Substitutions in a nanobody designed against an archaeal AsnC/Lrp domain protein

The starting design is a 113-residue nanobody (VHH) that sits against a helix and a neighboring strand of its target, an archaeal transcription regulator AsnC/Lrp ligand binding domain-containing protein. All structures and binding effects described here are computed, and none has been measured.

Target sequence: MAEAYVLINCDLGTEDGVIKELKSISGVSEVKGVFGVYDVIAKVNAPSESDIKKVIAKIRSMSSIKSSLTMMVIEGQGD

Starting design: QVQLQESGGGLVQPGGSLRLSCAASGTIFALNEFGWYRQAPGKERELVASIDSGDFAVYAESVEGRFTISRDNVKNTLYLQMNSLKPEDTAMYYCRDFRHNSWGQGTQVTVSS

Here is the predicted structure of the unmutated complex.
């Protein structure tokens, strides 16, 4: 299983809608609102890095997302 | 104000290659997410590739393995390397700055024998 975290900024006032839409995407296992430079963090799980990229492409196609940053998890580190 | 200028389009034979460039100004380039989109006649504009500020790139399924998005934060320039071009890749190609929802005017790519 490959795993990634996606930090997301969205348009002001759209956070609840973005969270709901993110939760509907296959491969998105957790979605949380956060404080700080970003508005939302999403956890993505898929069988491979190639499959992770397909999920990220769907996220990046959402119209209400202003920016995002994807961080692939290093296998075994921090376990 | 954000300004984006595409270049590098042209006419190429099937199987050929082109490299598109997008020069950006009026934005903090290194902090932005950028994308390449294309629009063929009679079709909606579609995302071809995007790259975030950490250089994590994603691609449309139709171009995976053939196209490569990259950027040069020193030159403030976004690139799209297009290899193994097919007639169905014929379109107007646009770059986009996601943060400002800003678009270039486009560069035409035509793949024809």
């Amino acid at each position: 299983m490959a795993e990634a975290y996606v930090l997301i900024n969205c348009d002001l006032g759209t956070e609840d809608g973005v969270i709901k839409e993110l939760k509907s995407i296959s491969g998105v296992s957790e979605v949380k609102g956060v404080f700080g430079v970003y508005d939302v963090i999403a956890k993505v799980n898929a069988p491979s890095e190639s499959d992770i990229k397909k999920v990220i492409a769907k996220i990046r196609s959402m119209s209400s997302i202003k920016s995002s940053l994807t961080m692939m998890v290093i296998e075994g580190q921090g376990d | 104000q954000v300004q984006l200028q595409e270049s590098g389009g042209g006419l190429v034979q099937p199987g050929g290659s082109l490299r598109l460039s997008c020069a950006a100004s009026g934005t903090i380039f290194a902090l932005n997410e950028f994308g390449w989109y294309r629009q063929a006649p009679g079709k909606e504009r579609e995302l071809v590739a995007s790259i975030d500020s950490g250089d994590f790139a994603v691609y449309a399924e139709s171009v995976e393995g053939r196209f490569t998005i990259s950027r040069d934060n020193v030159k403030n320039t976004l690139y799209l390397q297009m290899n193994s071009l097919k007639p169905e890749d014929t379109a107007m190609y646009y770059c986009r700055d996601f943060r400002h929802n800003s678009w270039g005017q486009g560069t035409q790519v035509t793949v024809s024998s």

Residues are numbered sequentially along each chain, without an antibody numbering scheme. The target's helix presents Lys53, Ile56, Ala57 and Arg60, and its strand presents Ser68, Leu69, Thr70 and Met72. On the binder, Glu33 in CDR1 and Asp52 in CDR2 form salt bridges with Arg60 and hydrogen bonds to the strand. Also in CDR2, Ser50 hydrogen-bonds to Arg60, while Phe56 and Val58 lie against the helix. Each candidate is made from the running best and compared with it. Substituted residues always belong to the binder, and the residues they touch to the target.

The first candidate changes Asp52 to Tyr and, in CDR3, Phe98 to Leu. Asp52 pairs with Arg60, rests against Leu69 and hydrogen-bonds to the Thr70 backbone, whereas Phe98 only grazes Arg60 and Lys66. The candidate is predicted to bind much more weakly and is dropped. It has no reliable modelled pose. Replacing a small carboxylate with a bulky neutral ring beside an arginine is a plausible cause, though Leu98 may contribute.

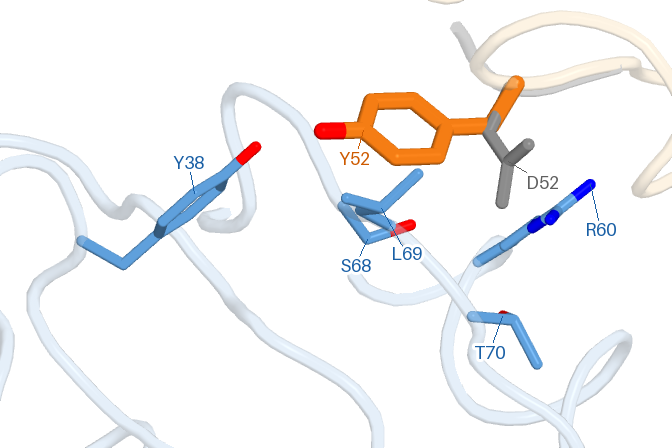
Asp52 to Tyr, overlaid on the earlier pose near target Arg60 and Thr70, with the old side chain gray, the new one orange and target residues blue. Only one of the repeated predictions is pictured each time, with dashes for its possible hydrogen bonds; the text goes by what most predictions agree on, which may be fewer bonds.

The next candidate changes Ile51 to Glu, Asp52 to Gly and Ala57 to Val, all in CDR2. Beside the salt bridge of Asp52, Ile51 brushes Arg60 and Ala57 brushes Lys53 and Arg60. The set is predicted to destabilize the complex greatly, leaving no dependable pose. Glycine cannot replace the polar contacts of Asp52, and a charge at position 51, which usually faces the nanobody's core, could disturb the fold.

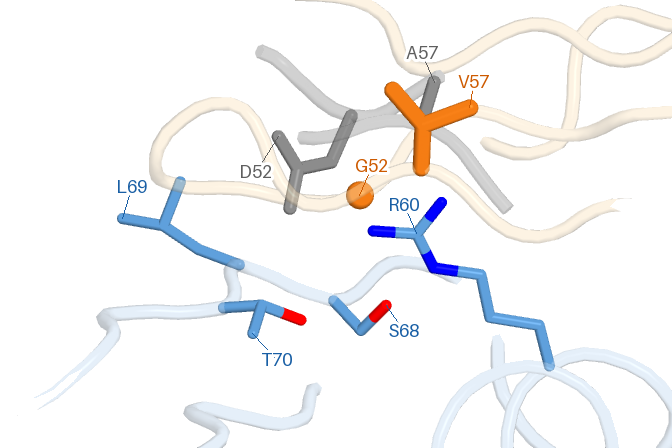
Asp52 to Gly and Ala57 to Val, overlaid on the earlier pose near target Arg60, Ser68, Leu69 and Thr70.

Asp52 to Glu, on its own, lengthens the side chain that links Arg60 to the Thr70 backbone. Predicted binding is about the same, and the starting design remains the running best. The pose shifts: Glu52 keeps the salt bridge, touches Ile56 and hydrogen-bonds to Thr70, while the binder's Glu33 moves from Ser68 to Leu69 and Thr70. The site appears to accept either acid, trading one set of contacts for another.

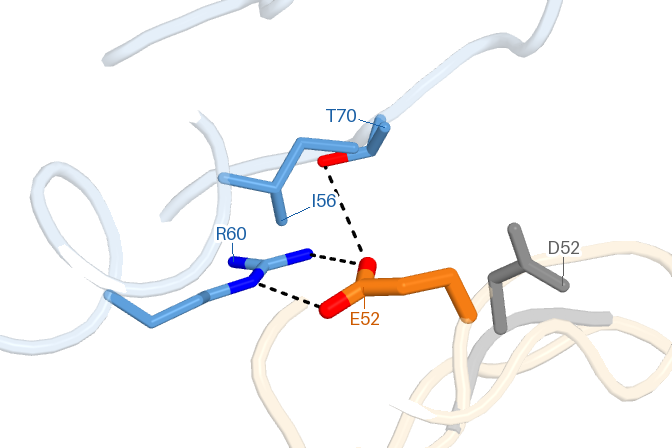
Asp52 to Glu near target Ile56, Arg60 and Thr70, with the old binder overlaid on the new pose.

Phe56 to Trp and Val58 to Met are tried together. Phe56 lies against Lys53, Ile56, Thr70 and Met72, and Val58 against Lys53, Ile56, Ala57 and Arg60. The pair is predicted to bind far worse, and no convincing complex emerges. Both replacements are hydrophobic but larger, which suggests limited room at one or both positions.

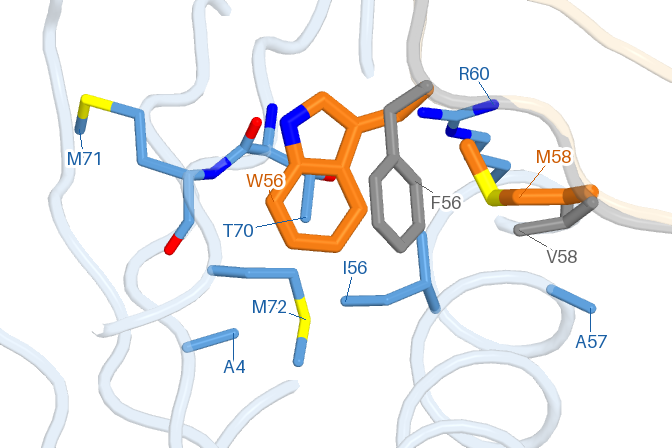
Phe56 to Trp and Val58 to Met, overlaid on the earlier pose near target Ile56, Ala57, Arg60 and Met72.

Another pair is Glu33 to Asp and, in CDR2, Tyr59 to Asp. Glu33 bonds to Arg60 and Ser68, while Tyr59 just reaches the target's Ala57. This candidate is predicted to bind much more tightly and becomes the running best. Asp33 holds the Ser68 backbone and rests against Ser67, although the salt bridge is absent in this model. Asp59 still only grazes Ala57. The binder's Phe98 settles against Arg60, and its Phe56 loses Ile56. These contacts hardly explain so large a gain, but added negative charge may suit a helix rich in lysine and arginine.

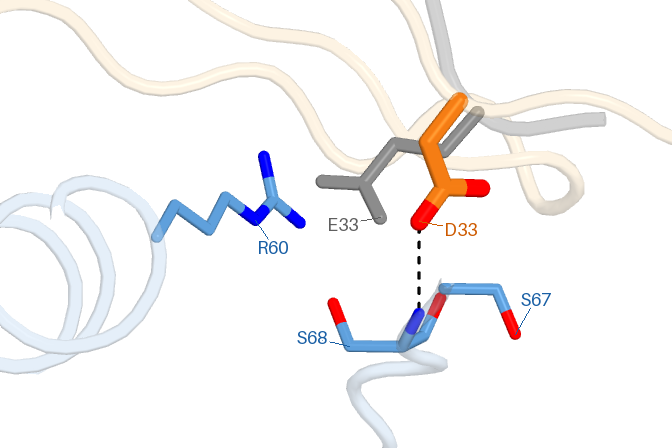
Glu33 to Asp beside target Arg60, Ser67 and Ser68.

On this background, Gly54 to Leu, Ala57 to Pro and Asp59 to Tyr alter CDR2 residues that lightly touch Leu69, Lys53 and Arg60, and the target's Ala57, respectively. The result is predicted to bind much more weakly, without a trustworthy pose. Losing the new acid at position 59 may matter, as may restricting the loop with leucine and proline.

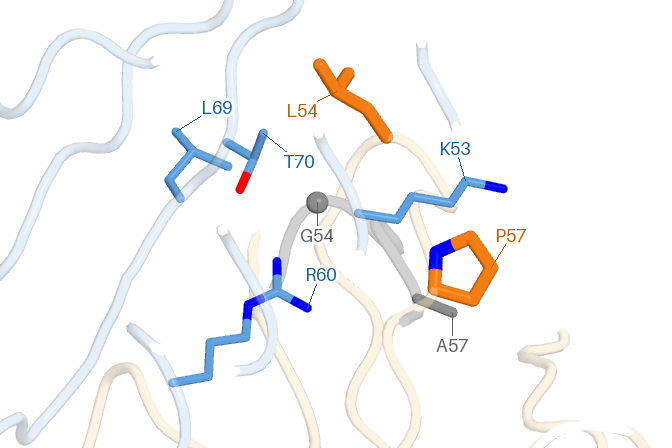
Ala57 to Pro and Gly54 to Leu near target Lys53, Arg60, Leu69 and Thr70.

Ser53 to Ala removes a hydroxyl from a CDR2 residue that skims Leu69. Predicted binding is essentially unchanged, and the substitution is not kept. Ala53 makes no persistent contact with the target, so the hydroxyl seems dispensable here.

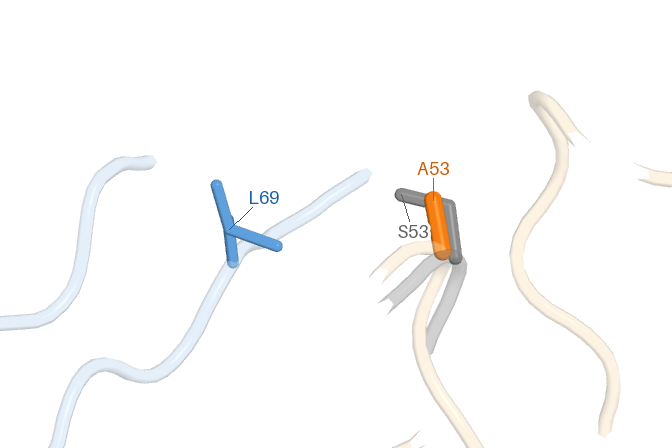
Ser53 to Ala near target Leu69.

Arg99 to Lys affects a CDR3 residue whose backbone hydrogen-bonds to that of Lys66. The predicted stability of the complex stays about level, and the running best stands. Lys99 retains the bond, as expected for a main-chain interaction, although the binder's Phe98 slips off Arg60.

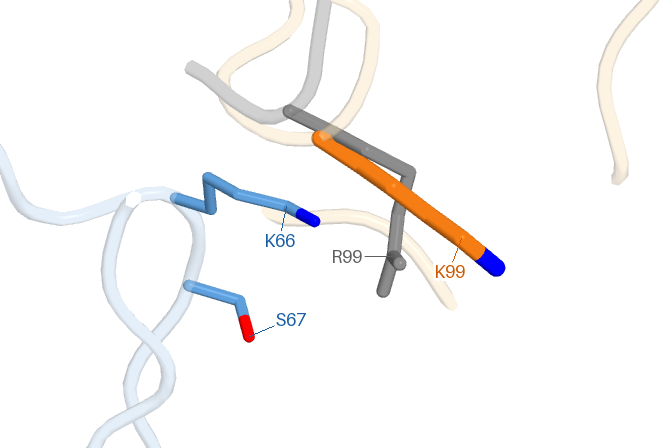
Arg99 to Lys beside target Lys66 and Ser67.

Asp52 to Phe and Val58 to Tyr put aromatic rings in place of the acid paired with Arg60 and the valine lying on the helix. They are predicted to destabilize the complex severely, and the binder finds no well-defined position. Lost charge pairing and crowding against the helix are both reasonable explanations.

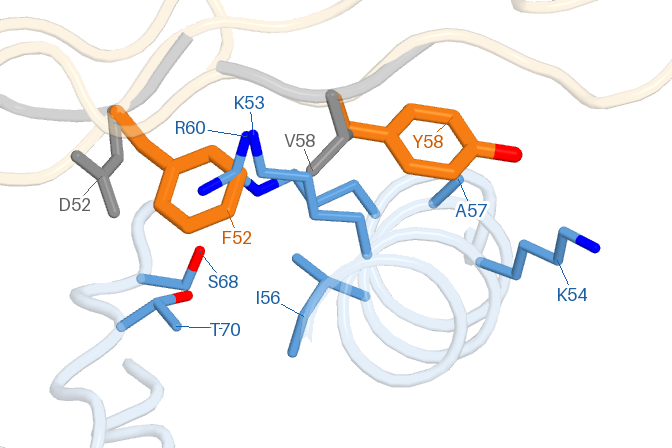
Asp52 to Phe and Val58 to Tyr, overlaid on the earlier pose near target Lys53, Ile56, Ala57, Arg60 and Thr70.

Ser53 to Thr, Gly54 to Asn and Ala57 to Met enlarge residues that only brush Leu69 or, for Ala57, Lys53 and Arg60. The candidate is predicted to bind about as well as the running best and is set aside. Asn54 rests against Leu69 and hydrogen-bonds to the Thr70 backbone, Thr53 and Met57 remain marginal, and Phe98 loses Arg60. These positions seem to have room, but added contacts need not bring a net gain.

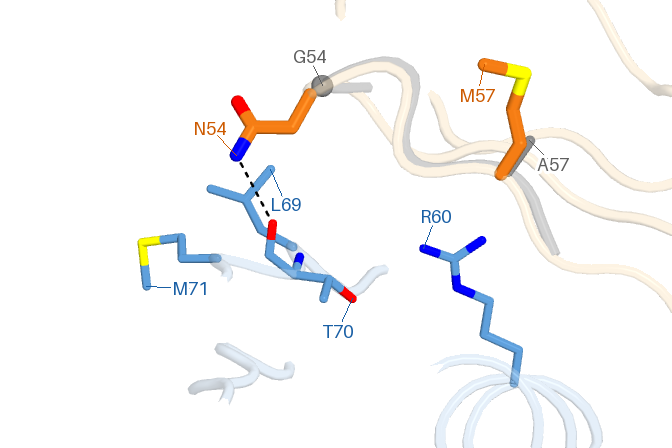
Gly54 to Asn and Ala57 to Met near target Arg60, Leu69, Thr70 and Met71.

The following candidate combines Asp55 to Gly, Ala57 to Pro and Arg99 to Ala. Asp55, in CDR2, has no lasting target contact, Ala57 grazes Lys53 and Arg60, and Arg99 makes the backbone bond to Lys66. It is predicted to bind far worse, although the substituted positions keep much the same contacts. Elsewhere, Asp33 and Asp52 gain hydrogen bonds and Phe56 regains Ile56, while Phe98 and the framework residue Leu47 lose Arg60. Exposing that arginine or removing a negative charge may be costly, but the contacts give no clear explanation.

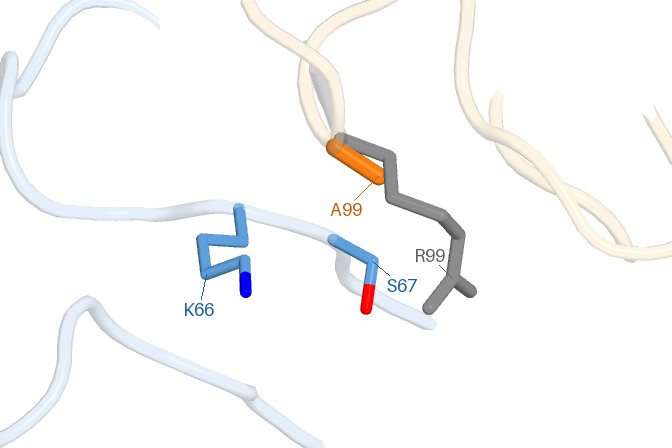
Arg99 to Ala beside target Lys66 and Ser67.

Asp52 to Ile, Phe56 to Tyr and Arg99 to Tyr change the partner of Arg60, the ring against Lys53, Thr70 and Met72, and the residue bonded to Lys66. This set is predicted to bind much more weakly and yields no credible pose. The missing carboxylate at position 52 is again a suspect, though either tyrosine could share responsibility.

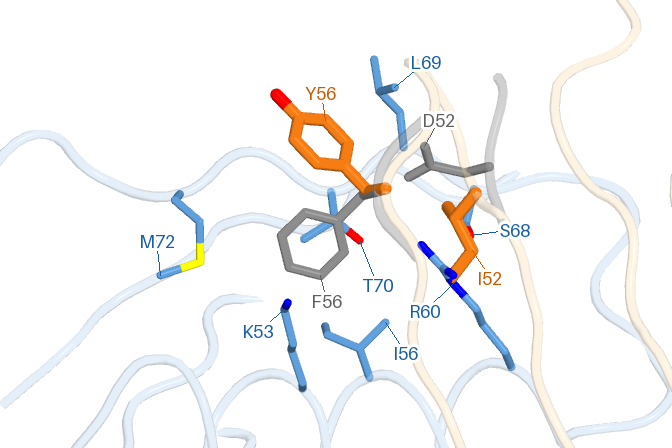
Phe56 to Tyr and Asp52 to Ile, overlaid on the earlier pose near target Lys53, Arg60, Thr70 and Met72.

Asp52 to Glu returns alongside Gly54 to Ile and Ala57 to Pro. Beforehand, Asp52 links Arg60 to Thr70, Gly54 skims Leu69, and Ala57 skims Lys53 and Arg60. The combination is predicted to stabilize the complex, and all three substitutions enter the running best. Glu52 leaves Arg60 to lie along Ser68, Leu69 and Thr70, hydrogen-bonding to Ser68 and to both the side chain and backbone of Thr70. Ile54 rests against Leu69, and Pro57 just touches Lys53. Phe56 regains Ile56, Phe98 meets Lys66, and Arg96 in CDR3 bonds to the Ser63 backbone. A better fit to the strand is a likely reason. Because Glu52 alone was neutral on the starting design and Pro57 appeared in unfavorable candidates, the benefit probably depends on context.

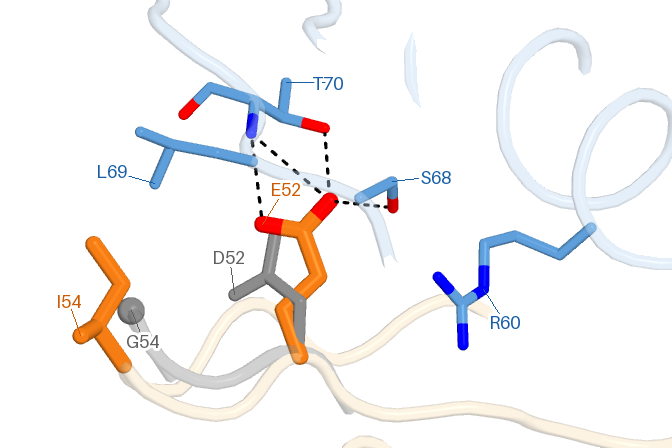
Asp52 to Glu and Gly54 to Ile beside target Arg60, Ser68, Leu69 and Thr70.

Glu52 to Tyr and Arg96 to His replace the residues bonded to the strand and to Ser63. The candidate is predicted to bind far worse, with no settled pose. Tyrosine is unlikely to reproduce the carboxylate's hydrogen bonds, and histidine may be too short to reach Ser63.

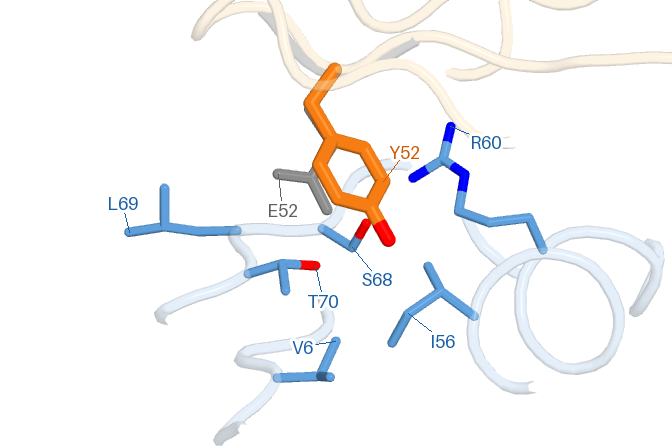
Glu52 to Tyr, overlaid on the earlier pose near target Arg60, Ser68, Leu69 and Thr70.

Asp33 to Glu, Glu52 to Asp and Pro57 to Ala restore starting residues. In the running best, Asp33 now forms a salt bridge with Arg60 besides touching Ser67 and bonding to Ser68, Glu52 follows the strand, and Pro57 grazes Lys53. The reversion is predicted to bind more weakly and is not kept. Asp52 returns to Arg60, Glu33 retains only the Ser68 backbone bond, and contacts from Leu47 to Ser61, Arg96 to Ser63 and Phe98 to Lys66 disappear. The shorter acid at 33 and longer acid at 52 may divide the work better, though proline's part is not separated.

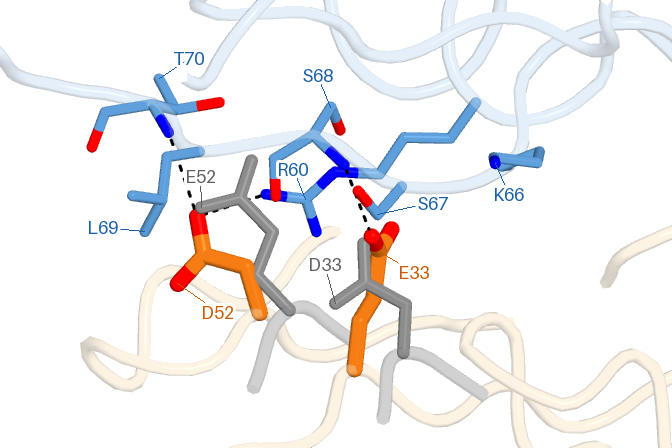
Glu52 to Asp and Asp33 to Glu near target Arg60, Ser67, Ser68 and Thr70.

Ile54 to Asn, Phe56 to Val and Phe98 to Leu come next. Ile54 touches Leu69, Phe56 spans Lys53, Ile56, Thr70 and Met72, and Phe98 covers Arg60 and Lys66. Together they are predicted to destabilize the complex greatly. Asn54 still meets Leu69, but Val56 scarcely reaches Thr70 and Leu98 keeps only Lys66. The smaller side chains at 56 and 98 probably bury too little surface.

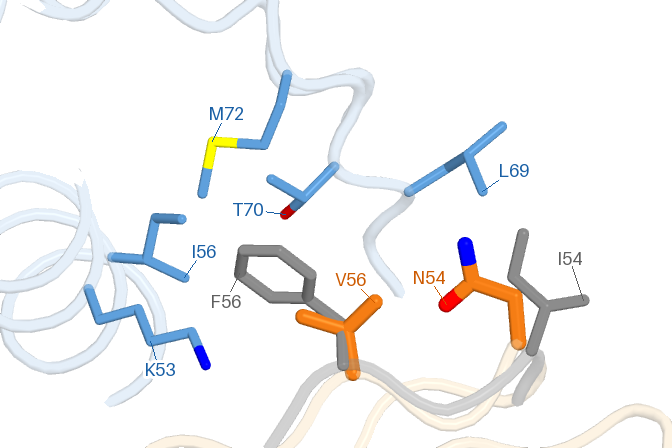
Phe56 to Val and Ile54 to Asn near target Lys53, Ile56, Leu69, Thr70 and Met72.

Val58 to Ser, Asp59 to Val and Phe98 to Tyr alter the valine against Lys53, Ile56 and Ala57, the acid grazing Ala57, and the ring over Arg60 and Lys66. The candidate is predicted to bind much worse and cannot be placed with confidence. It gives up both a hydrophobic contact and a negative charge facing the helix, so the added hydroxyl at 98 cannot be judged separately.

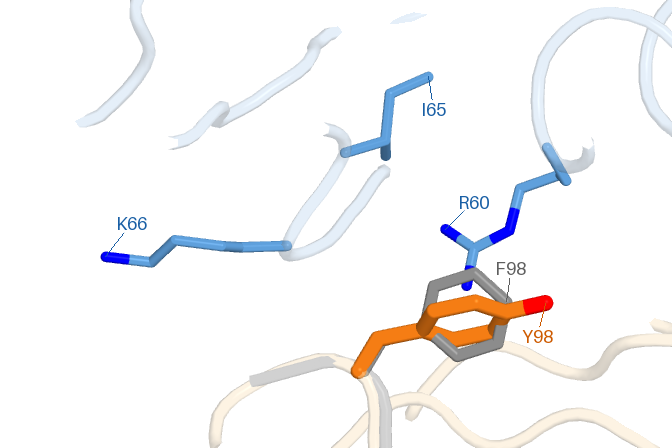
Phe98 to Tyr, overlaid on the earlier pose near target Arg60, Ile65 and Lys66.

Ser53 to Ala is tried again, with the serine now making no regular target contact. This time it is predicted to bind more tightly, and it joins the running best. Ala53 also stays clear of the target, and Ile54 loses its contact with Leu69. The contacts do not account for the gain, which might reflect the conformation of the altered loop.

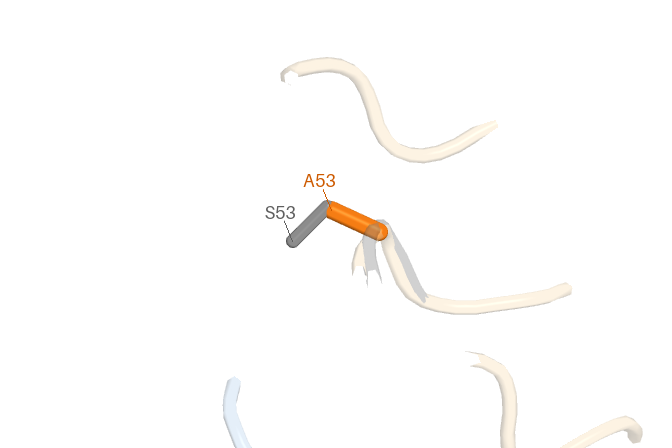
Ser53 to Ala, with no target residue close enough to be drawn.

Asp59 to Leu replaces a residue that, in the running best, now forms a salt bridge and a backbone hydrogen bond with Lys54. It is predicted to bind much more weakly and is dropped. Leu59 loses both interactions and merely grazes the target's Ala57. As a lone substitution, it directly supports the value of this aspartate, most likely through its charge.

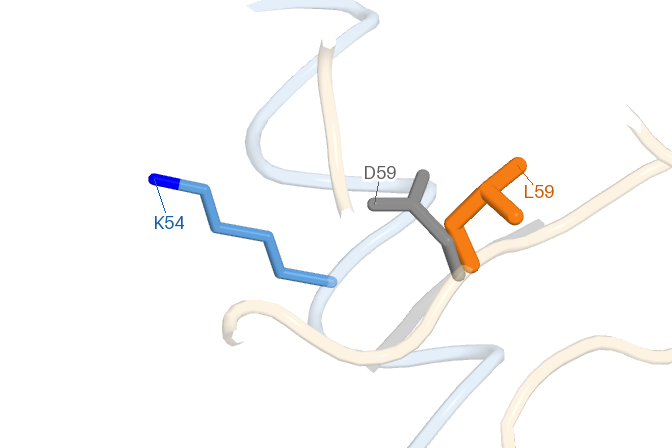
Asp59 to Leu beside target Lys54.

The best design overall carries Glu33 to Asp, Asp52 to Glu, Ser53 to Ala, Gly54 to Ile, Ala57 to Pro and Tyr59 to Asp. It is predicted to bind far better than the starting design, and its interface is modelled with confidence.

Final design: QVQLQESGGGLVQPGGSLRLSCAASGTIFALNDFGWYRQAPGKERELVASIEAIDFPVDAESVEGRFTISRDNVKNTLYLQMNSLKPEDTAMYYCRDFRHNSWGQGTQVTVSS

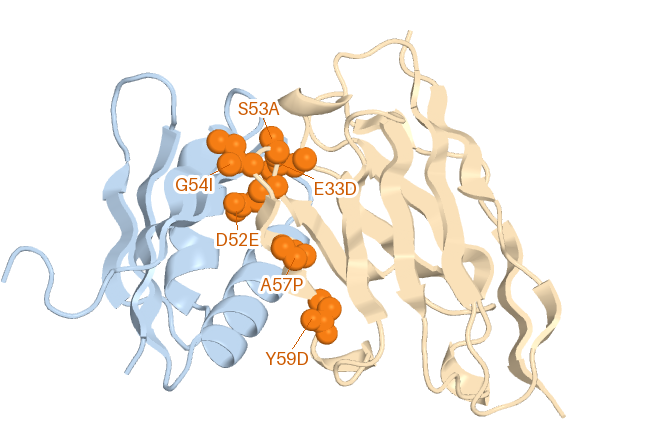
The whole final complex, with the target pale blue, the binder pale orange and side chains that differ from the start as orange spheres.

For this target, the predictions favor well-placed acids around a closely fitted hydrophobic patch. The binder's Asp33 pairs with Arg60 and bonds to the Ser68 backbone, Glu52 bonds to Ser68 and Thr70, and Asp59 pairs with Lys54. Phe56 covers Lys53, Thr70 and Met72, with the compact Val58 against Lys53, Ile56 and Ala57. The binder's Leu47 and Phe98 both lie against Arg60, and its Arg96 reaches the Ser63 backbone. Binder positions 53, 54 and 57 accept more variety, with Ala, Ile and Pro favored in this combination. The predictions argue against removing the acid at 52 or 59, changing the size or polarity of 56 and 58, or replacing Phe98. Apart from position 59, those cautions rest on candidates with several substitutions, so the cost of each remains an inference.